# Nanobody mutations against a DUF4232 domain-containing protein

The target is a DUF4232 domain-containing protein from *Acidipropionibacterium acidipropionici*.

Target sequence: MISRSSTRTRHSARVVAAAGHMGYQIRFQNTSGSPCTLQGYPGVSAVGHDNGTQLGKAAYRSGEKGSRVTLIPNASAYATIFAVNIGDGGGPLGSECKVGKADGWRIYPPGETHAAYVAQKGMKACTSKSDWLQIGPVHPGS

Starting nanobody, numbered sequentially along the chain: QVQLQESGGGLVQPGGSLRLSCAASGTSSRILVLGWYRQAPGKERELVASITISGGTFYAESVEGRFTISRDNVKNTLYLQMNSLKPEDTAMYYCRDEFRGSWGQGTQVTVSS

Predicted starting complex, target first:
């Protein structure tokens, strides 16, 4: 999170993800006392083995780049992870998707080098190099 | 909202060929995974082939070596080249956006002597 204030320190944020209708919604909440901005695409990967090992490809960035989002303290911005329904056998990707167990998401807020981990037990992932995940740009709520 | 429109179906003799097209509209975003499905009368709709935005493909065993899936990202169009057609390939063929779950209306393929 990029602060608009005179401070040089990195902005604090809360990152959560929840299953939704078309995949998962990521929420980025400004937990600092100053306004901050976000723009662009989060970095998103499935992780597994309870040790942060990346499984498969990072999410493909898609959708029109959104406007800059300004967050006052406690405000949130959102982004959507879209995932192909791979089932036990890869779904529409068939054997090109080697399905494995994941334990959650590694998420980089747009433009940041520190990742957040978001647990998601029971999650499956393509562990091969198939295009199965897509990440949209950050946007205001709704 | 993605709108999908199939075309190119028809009546063909065994051993013949057809090329199906599926035009996608209603979005400027590229579709990560597109698929062709088919449904014969009294049967469940089945996956025939899929293609990802990076060009990775999957084929059902029943069509591998005879069918070729491709896509043109500039025209936002999905294709299925069907060669060496057999009577068991007779079905309504549908394209699908594998993220949004959108279906086209279908195009009929009939393989009969």
């Amino acid at each position: 999170m990029i602060s608009r204030s005179s401070t040089r320190t990195r902005h604090s944020a809360r990152v959560v993800a929840a299953a939704g209708h078309m995949g998962y919604q990521i929420r980025f909440q400004n937990t600092s006392g100053s306004p901050c901005t976000l723009q662009g695409y989060p970095g998103v990967s499935a992780v597994g083995h309870d040790n942060g090992t990346q499984l498969g490809k990072a999410a493909y960035r898609s959708g029109e780049k959104g406007s800059r989002v300004t967050l006052i303290p406690n405000a949130s911005a959102y982004a959507t992870i879209f995932a192909v329904n791979i089932g036990d056998g890869g779904g529409p990707l068939g054997s090109e998707c080697k399905v494995g167990k994941a334990d959650g998401w590694r998420i980089y807020p747009p433009g940041e080098t520190h990742a957040a981990y978001v647990a998601q037990k029971g999650m499956k992932a393509c562990t091969s190099k198939s295009d199965w995940l897509q990440i949209g740009p950050v946007h205001p709520g709704s | 909202q993605v709108q999908l429109q199939e075309s190119g179906g028809g009546l063909v003799q065994p051993g013949g060929s057809l090329r199906l097209s599926c035009a996608a509209s209603g979005t400027s975003s590229r579709i990560l995974v597109l698929g062709w499905y088919r449904q014969a009368p009294g049967k469940e709709r089945e996956l025939v082939a899929s293609i990802t935005i990076s060009g990775g493909t999957f084929y059902a065993e029943s069509v591998e070596g005879r069918f070729t899936i491709s896509r043109d990202n500039v025209k936002n169009t999905l294709y299925l080249q069907m060669n060496s057609l057999k009577p068991e390939d007779t079905a309504m063929y549908y394209c699908r956006d594998e993220f949004r779950g959108s279906w086209g209306q279908g195009t009929q393929v009939t393989v009969s002597s």

All structures and binding outcomes here are predictions from modeled interfaces, not measurements.

## CDR1 and CDR2 near target Y60 and D131

Round 1 introduces R30→K + L32→D in the nanobody's CDR1, and the pair is predicted to be beneficial. L32 lies against target Y60, D131, W132 and L133, whereas D32 keeps the Y60 packing and hydrogen-bonds to target Y60 and Q134. R30 only grazes the target, and K30 makes no lasting contact. In CDR3, F99 gains packing on target Y60 and W132, and R100 gains a hydrogen bond to target S62. The aspartate plausibly suits these polar side chains, though its effect is not separated here from that of K30. Both mutations enter the baseline.

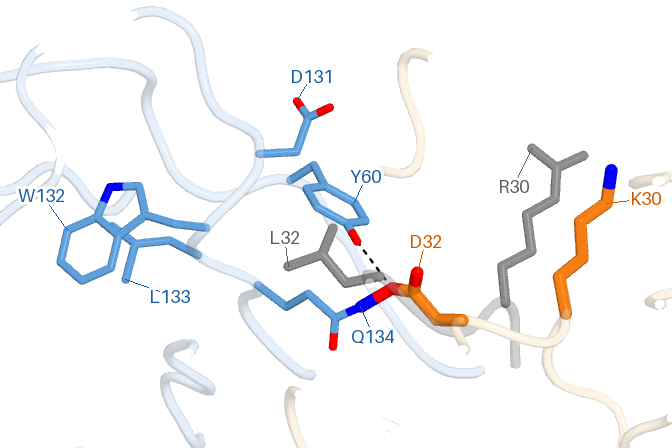
R30→K + L32→D near target Y60, D131, W132, L133 and Q134, with old side chains in gray, new ones in orange and target residues in blue. Here and below, any dashes link polar atoms that lie close in one sampled model; a bond that most other predictions lack is treated as absent in the text.

Round 2 tests D32→N, which is predicted to destabilize the complex severely. The variant has no reliable pose, so the fate of the hydrogen bonds to target Y60 and Q134 is unknown. Asparagine is similar in size but trades the charged carboxylate for a neutral amide, suggesting that shape alone is insufficient. D32 stays.

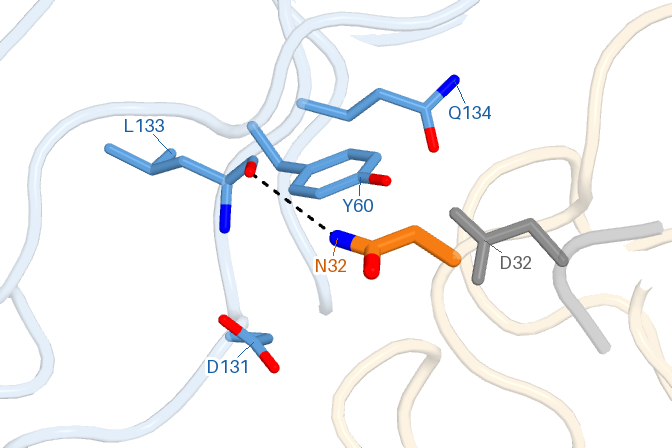
D32→N beside target Y60, D131, L133 and Q134.

In round 3, S54→K in CDR2 is expected to enhance affinity. S54 hydrogen-bonds to target K57 and D131, while K54 only brushes D131. Nanobody T52 and I53 also lose contacts, but L47 and S50 gain packing on target G91 and P92, respectively. These contacts do not clearly explain the improvement, although a positive charge near target D131 may help. K54 joins the baseline.

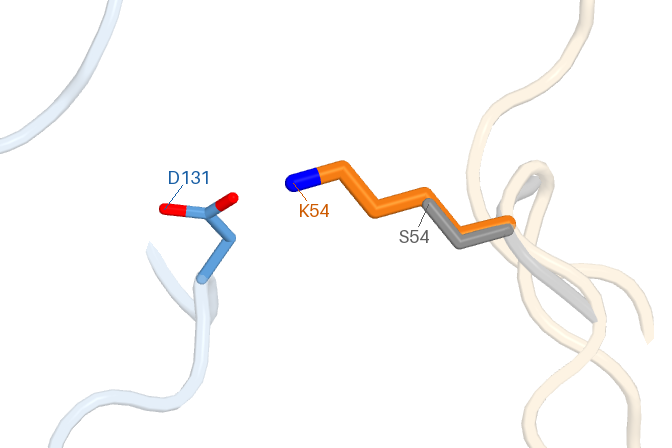
S54→K near target D131, with the old binder superimposed on the new pose.

Round 4 restores the original leucine with D32→L and is predicted to be deleterious. L32 packs against target Y60, D131 and Q134, but its side chain cannot form hydrogen bonds. Nanobody F99 loses contact with target Y60 and L47 with target G91, while S29 gains a hydrogen bond to the target G63 backbone. This reversion supports a contribution from D32 in round 1, and the aspartate is retained.

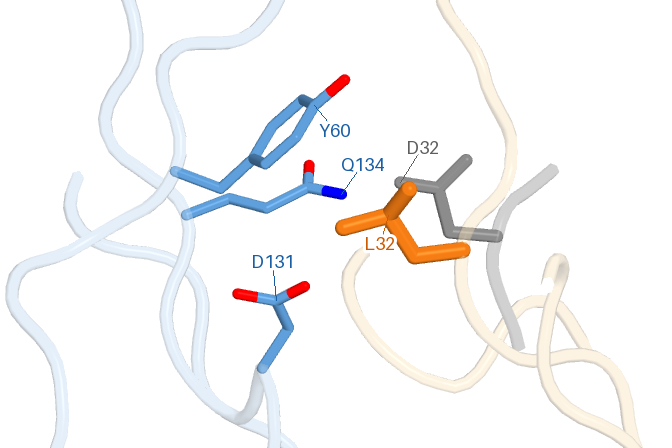
D32→L against target Y60, D131 and Q134.

## CDR3 and CDR2 around target F82 and P92

Round 5 combines E98→D + R100→M in CDR3, with a large predicted destabilization of the complex. In the baseline, E98 rests on target P92, and R100 hydrogen-bonds to target S62 and Q134 while packing on F82. The variant cannot be placed with confidence. The shorter acid, the loss of arginine's donors or both could be responsible, and neither mutation is kept.

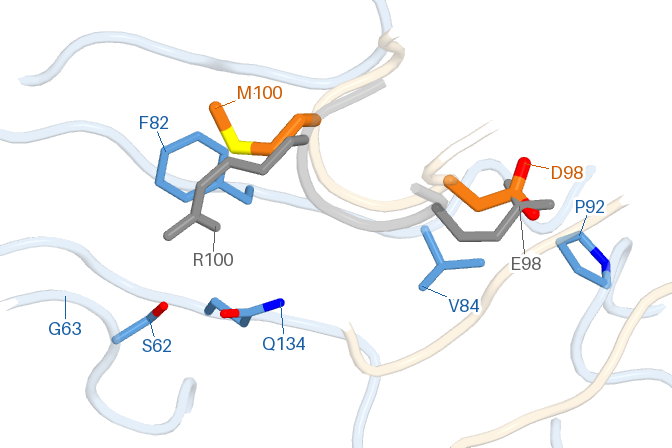
E98→D + R100→M near target S62, G63, F82, V84, P92 and Q134.

For round 6, S50→Y + F58→P in CDR2 is expected to reduce affinity sharply. S50 packs on target P92 and hydrogen-bonds to its backbone, and F58 lies on target G94. No dependable pose emerges for the variant. Tyrosine may crowd this close approach to the target loop, and proline may distort the nanobody strand, but the effects cannot be separated. The baseline is unchanged.

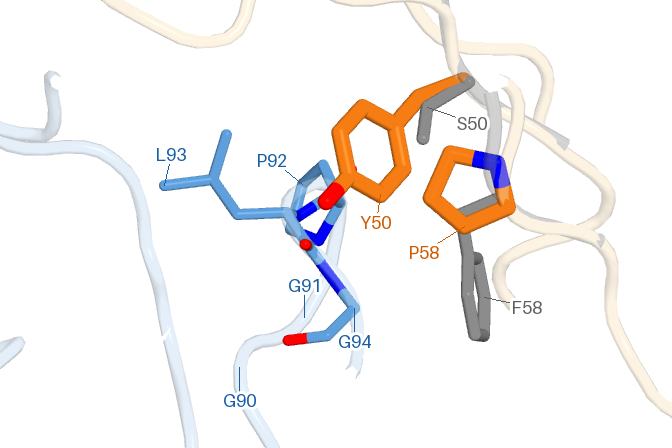
S50→Y + F58→P near target G90 through G94, with the variant superimposed on the earlier design's pose.

Round 7 makes R100→V alone, a mutation predicted to be deleterious. Valine keeps the contact with target F82 and adds target M22, but the hydrogen bonds to target S62 and Q134 disappear. In this baseline, the added nonpolar contact apparently does not make up for them, so R100 remains.

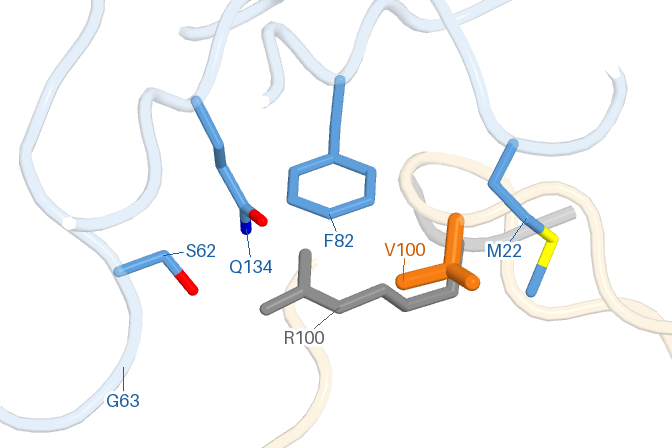
R100→V among target M22, S62, G63, F82 and Q134.

The round 8 pair, F58→L + F99→L, is predicted to be strongly deleterious. F99 sits among target Y60, F82, V84, W132, L133 and Q134, and L99 keeps most of these neighbors, exchanging Q134 for A83. L58 touches target P92 as well as G94. Nanobody L47 loses target G91, and D32 now lies close to the like-charged target D131. Poorer filling of the aromatic site and charge repulsion are possible causes, with neither mutation isolated. Both phenylalanines stay.

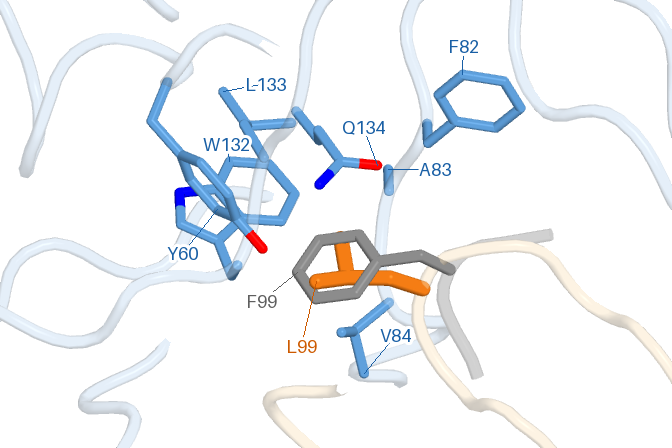
F99→L among target Y60, F82, A83, V84, W132, L133 and Q134.

Round 9 applies R96→S + E98→H to CDR3 and is predicted to destabilize the complex markedly. Nanobody R96 has only a marginal contact with target N85, and E98 packs on target P92. The variant's placement is uncertain. Such modest contacts do not explain the loss, which may reflect a role for these charged residues in shaping CDR3. The pair is discarded.

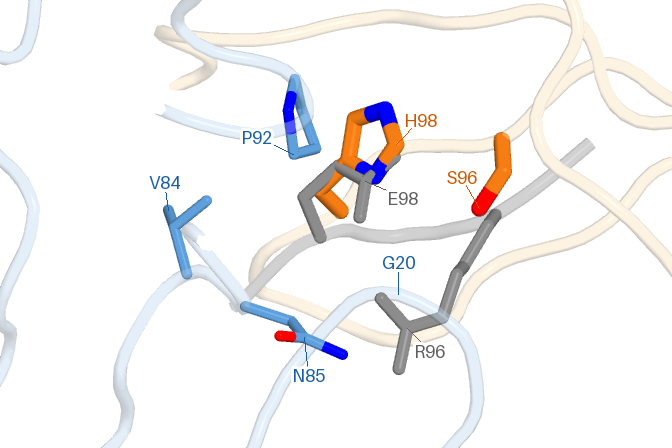
R96→S + E98→H near target G20, V84, N85 and P92.

With E98→I in round 10, affinity is expected to fall substantially. Isoleucine retains target P92 and adds target V84, a seemingly good hydrophobic match. However, nanobody F99 loses its packing on target Y60, and L47 loses target G91. The branched side chain may shift CDR3, although the contacts do not fully account for the size of the effect. E98 is retained.

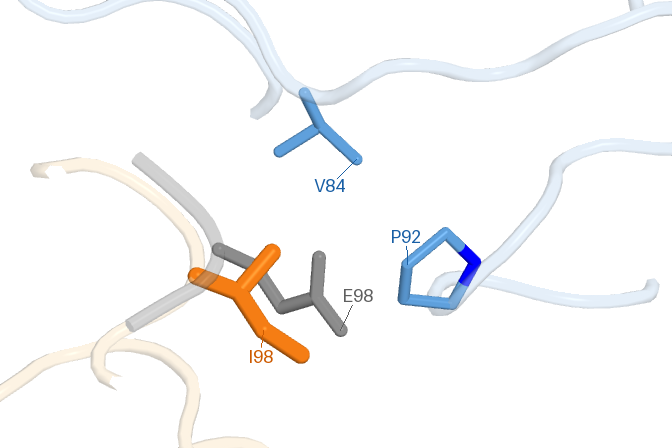
E98→I against target V84 and P92.

Round 11 substitutes F99→K, which is predicted to be highly deleterious. The variant yields no trustworthy pose. The baseline phenyl ring is surrounded by largely hydrophobic target residues, including Y60, F82, V84, W132 and L133. Lysine would remove that ring and bring in a charge with no obvious partner, a likely source of the penalty. F99 stays.

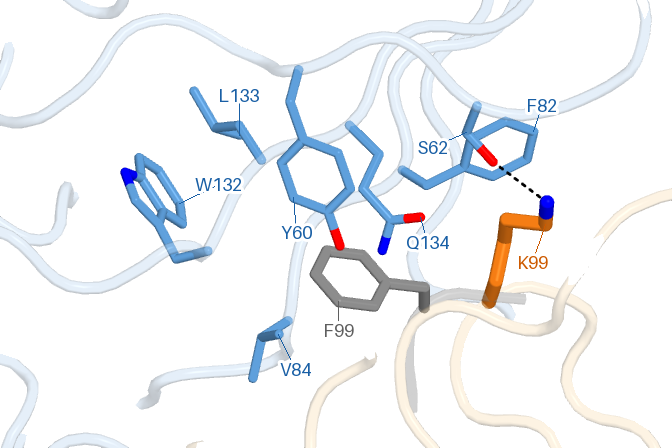
F99→K among target Y60, S62, F82, V84, W132, L133 and Q134.

In round 12, R100→Y is expected to reduce affinity. Tyrosine preserves the hydrogen bond to target S62 and the packing on target F82, but lacks the bond to target Q134. Valine also lacks that bond, which suggests that it contributes in this baseline. Arginine is kept.

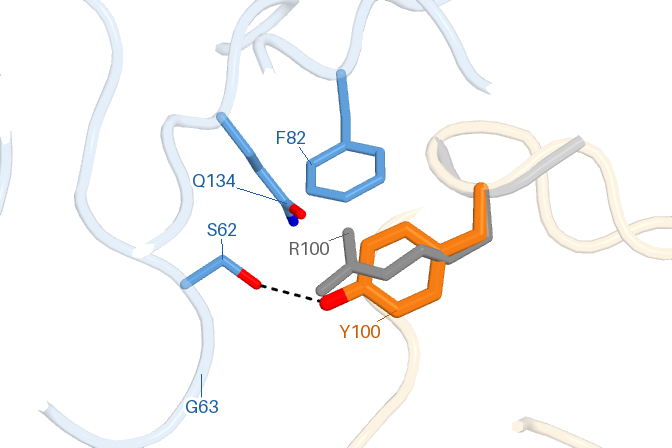
R100→Y near target S62, G63, F82 and Q134.

## The CDR loops around target Y60, S62 and V84

Round 13 pairs D32→L + F58→K and is predicted to destabilize the complex greatly. L32 behaves as in round 4, giving up the hydrogen bonds to target Y60 and Q134, with the same changes elsewhere. K58 stays on target G94 and adds a hydrogen bond to the target G91 backbone. Because the penalty exceeds that of D32→L alone, lysine appears to be a poorer fit than phenylalanine despite its new bond. Neither mutation is carried forward.

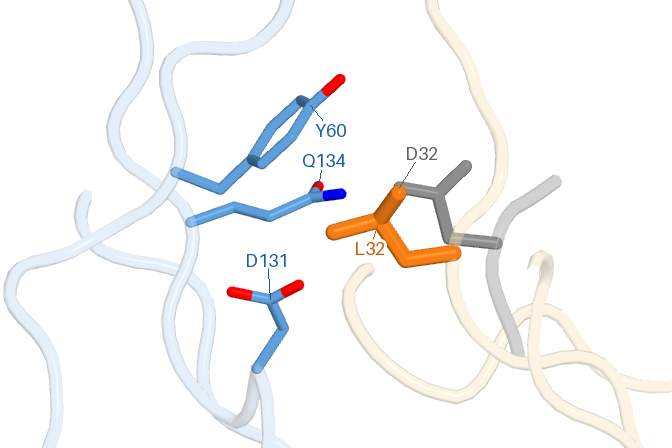
D32→L beside target Y60, D131 and Q134.

Round 14 brings together D32→N + R100→Y, and a steep reduction in affinity is expected. N32 hydrogen-bonds to target Y60 but no longer packs on it. Y100 bonds to target S62 and packs on target M22 and F82. Both positions lose their hydrogen bonds to target Q134, which may contribute to the penalty. Each mutation is also unfavorable alone, and the baseline stands.

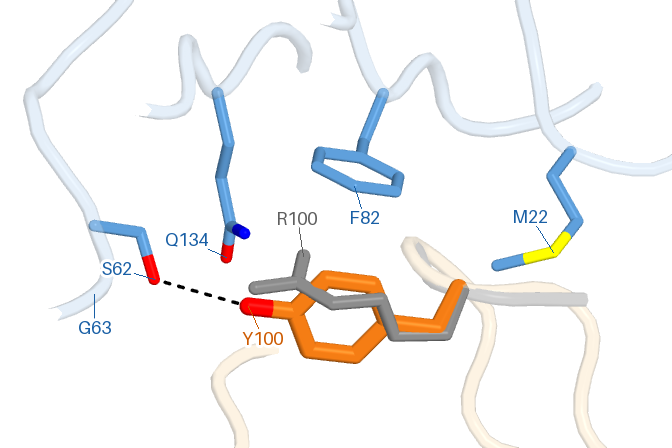
R100→Y among target M22, S62, G63, F82 and Q134.

The mutations of round 15, R96→N + E98→F, are predicted to be severely deleterious. They replace the residues that graze target N85 and pack on target P92, and the model finds no convincing pose. As in round 9, the contacts offer little explanation, but round 10 suggests that replacing E98 could suffice. Both original residues remain.

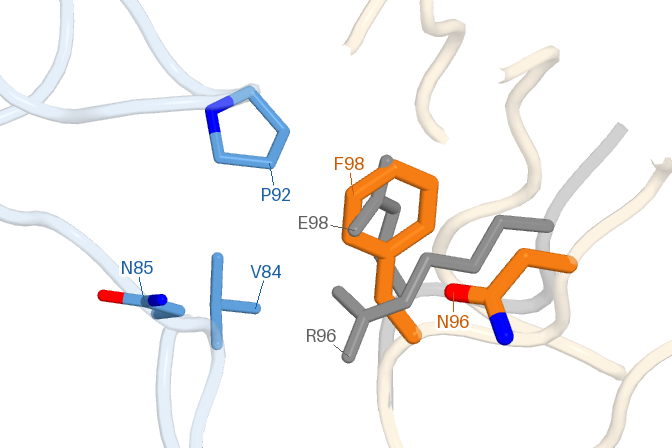
R96→N + E98→F near target V84, N85 and P92.

Round 16 tries D32→P, which is predicted to destabilize the complex. Proline makes only glancing contact with target Y60 and Q134, where aspartate forms hydrogen bonds. Its nonpolar ring cannot replace those bonds and may also constrain CDR1. D32 is retained.

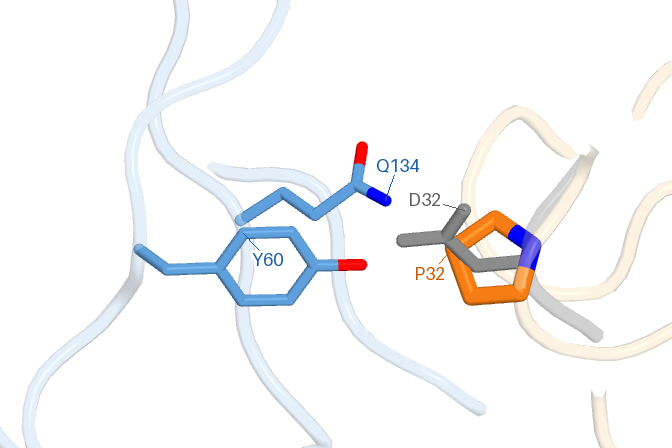
D32→P near target Y60 and Q134.

In round 17, D32→N + F99→T is predicted to be deleterious. N32 only skims target Y60 and D131. The smaller T99 keeps target F82, V84 and Q134 but loses Y60, W132 and L133, probably leaving the site underfilled. Nanobody T52 gains packing and a hydrogen bond with target E96. The penalty is milder than for D32→N alone, which the contacts do not clearly explain. The pair is not adopted.

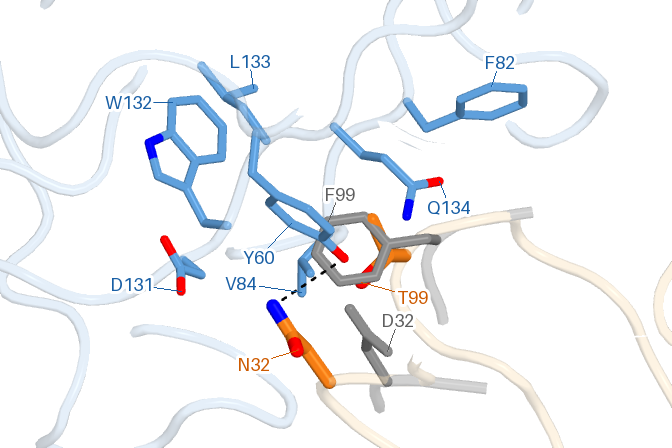
D32→N + F99→T among target Y60, F82, V84, D131, W132, L133 and Q134.

Round 18 introduces S29→F in CDR1 + R100→L in CDR3, a combination expected to enhance affinity. S29 has no persistent target contact, whereas F29 packs on target S62, G63 and F82. L100 keeps target F82 but gives up the hydrogen bonds to target S62 and Q134. Nanobody K30 now packs on target Y60 and hydrogen-bonds to the target R61 backbone and, through its own backbone, to S62. Since other replacements of R100 are unfavorable, closer CDR1 engagement may offset the lost bonds, but neither mutation is tested alone. Both enter the baseline.

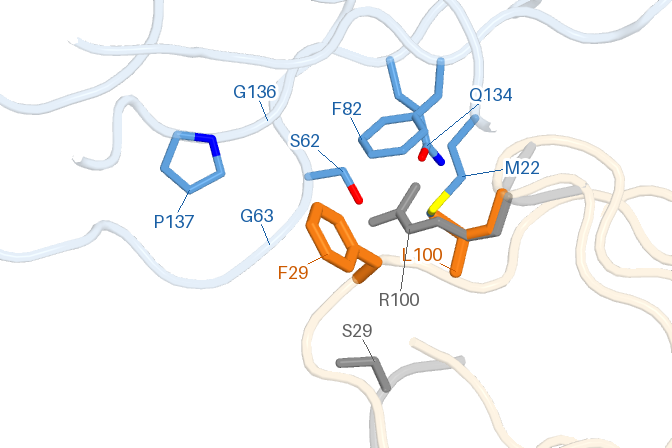
S29→F + R100→L near target M22, S62, G63, F82, Q134, G136 and P137.

## The complete interface

The best design is that of round 18, carrying S29→F + R30→K + L32→D + S54→K + R100→L. It is predicted to stabilize the complex greatly relative to the start, and its interface is modeled with confidence. In this pose, K54 forms a salt bridge with target D131 and S28 hydrogen-bonds to the target E64 backbone. D32 retains its bond to target Y60, while target Q134 bonds to the K30 backbone.

Final sequence: QVQLQESGGGLVQPGGSLRLSCAASGTSFKIDVLGWYRQAPGKERELVASITIKGGTFYAESVEGRFTISRDNVKNTLYLQMNSLKPEDTAMYYCRDEFLGSWGQGTQVTVSS

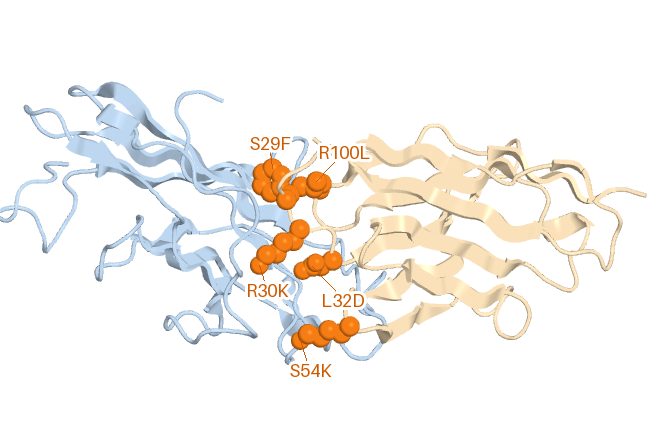
The final complex, with the target in pale blue, the binder in pale orange and side chains that differ from the start as orange spheres.

## What the target wants from a binder

The predictions favor phenylalanine at nanobody position 99, filling the site lined by target Y60, F82, V84, W132, L133 and Q134. They favor aspartate at 32, hydrogen-bonded to target Y60, and lysine at 54, near target D131. Along the target loop around P92, the preferred design keeps E98, a small hydrogen-bonding serine at 50 and phenylalanine at 58.

Near target S62 and F82, arginine at 100 is favored over valine or tyrosine when position 29 is serine. The best predicted arrangement pairs F29 with L100, with K30 bonding to the target loop, so those two mutations are best carried together.

The predictions argue against leucine, asparagine or proline at 32, smaller or charged residues at 99, and replacing E98. Changes at 50, 58 and 96 also fare poorly, though only in combinations. An added contact is not sufficient, as I98 and V100 each gain a hydrophobic neighbor and are still expected to reduce affinity.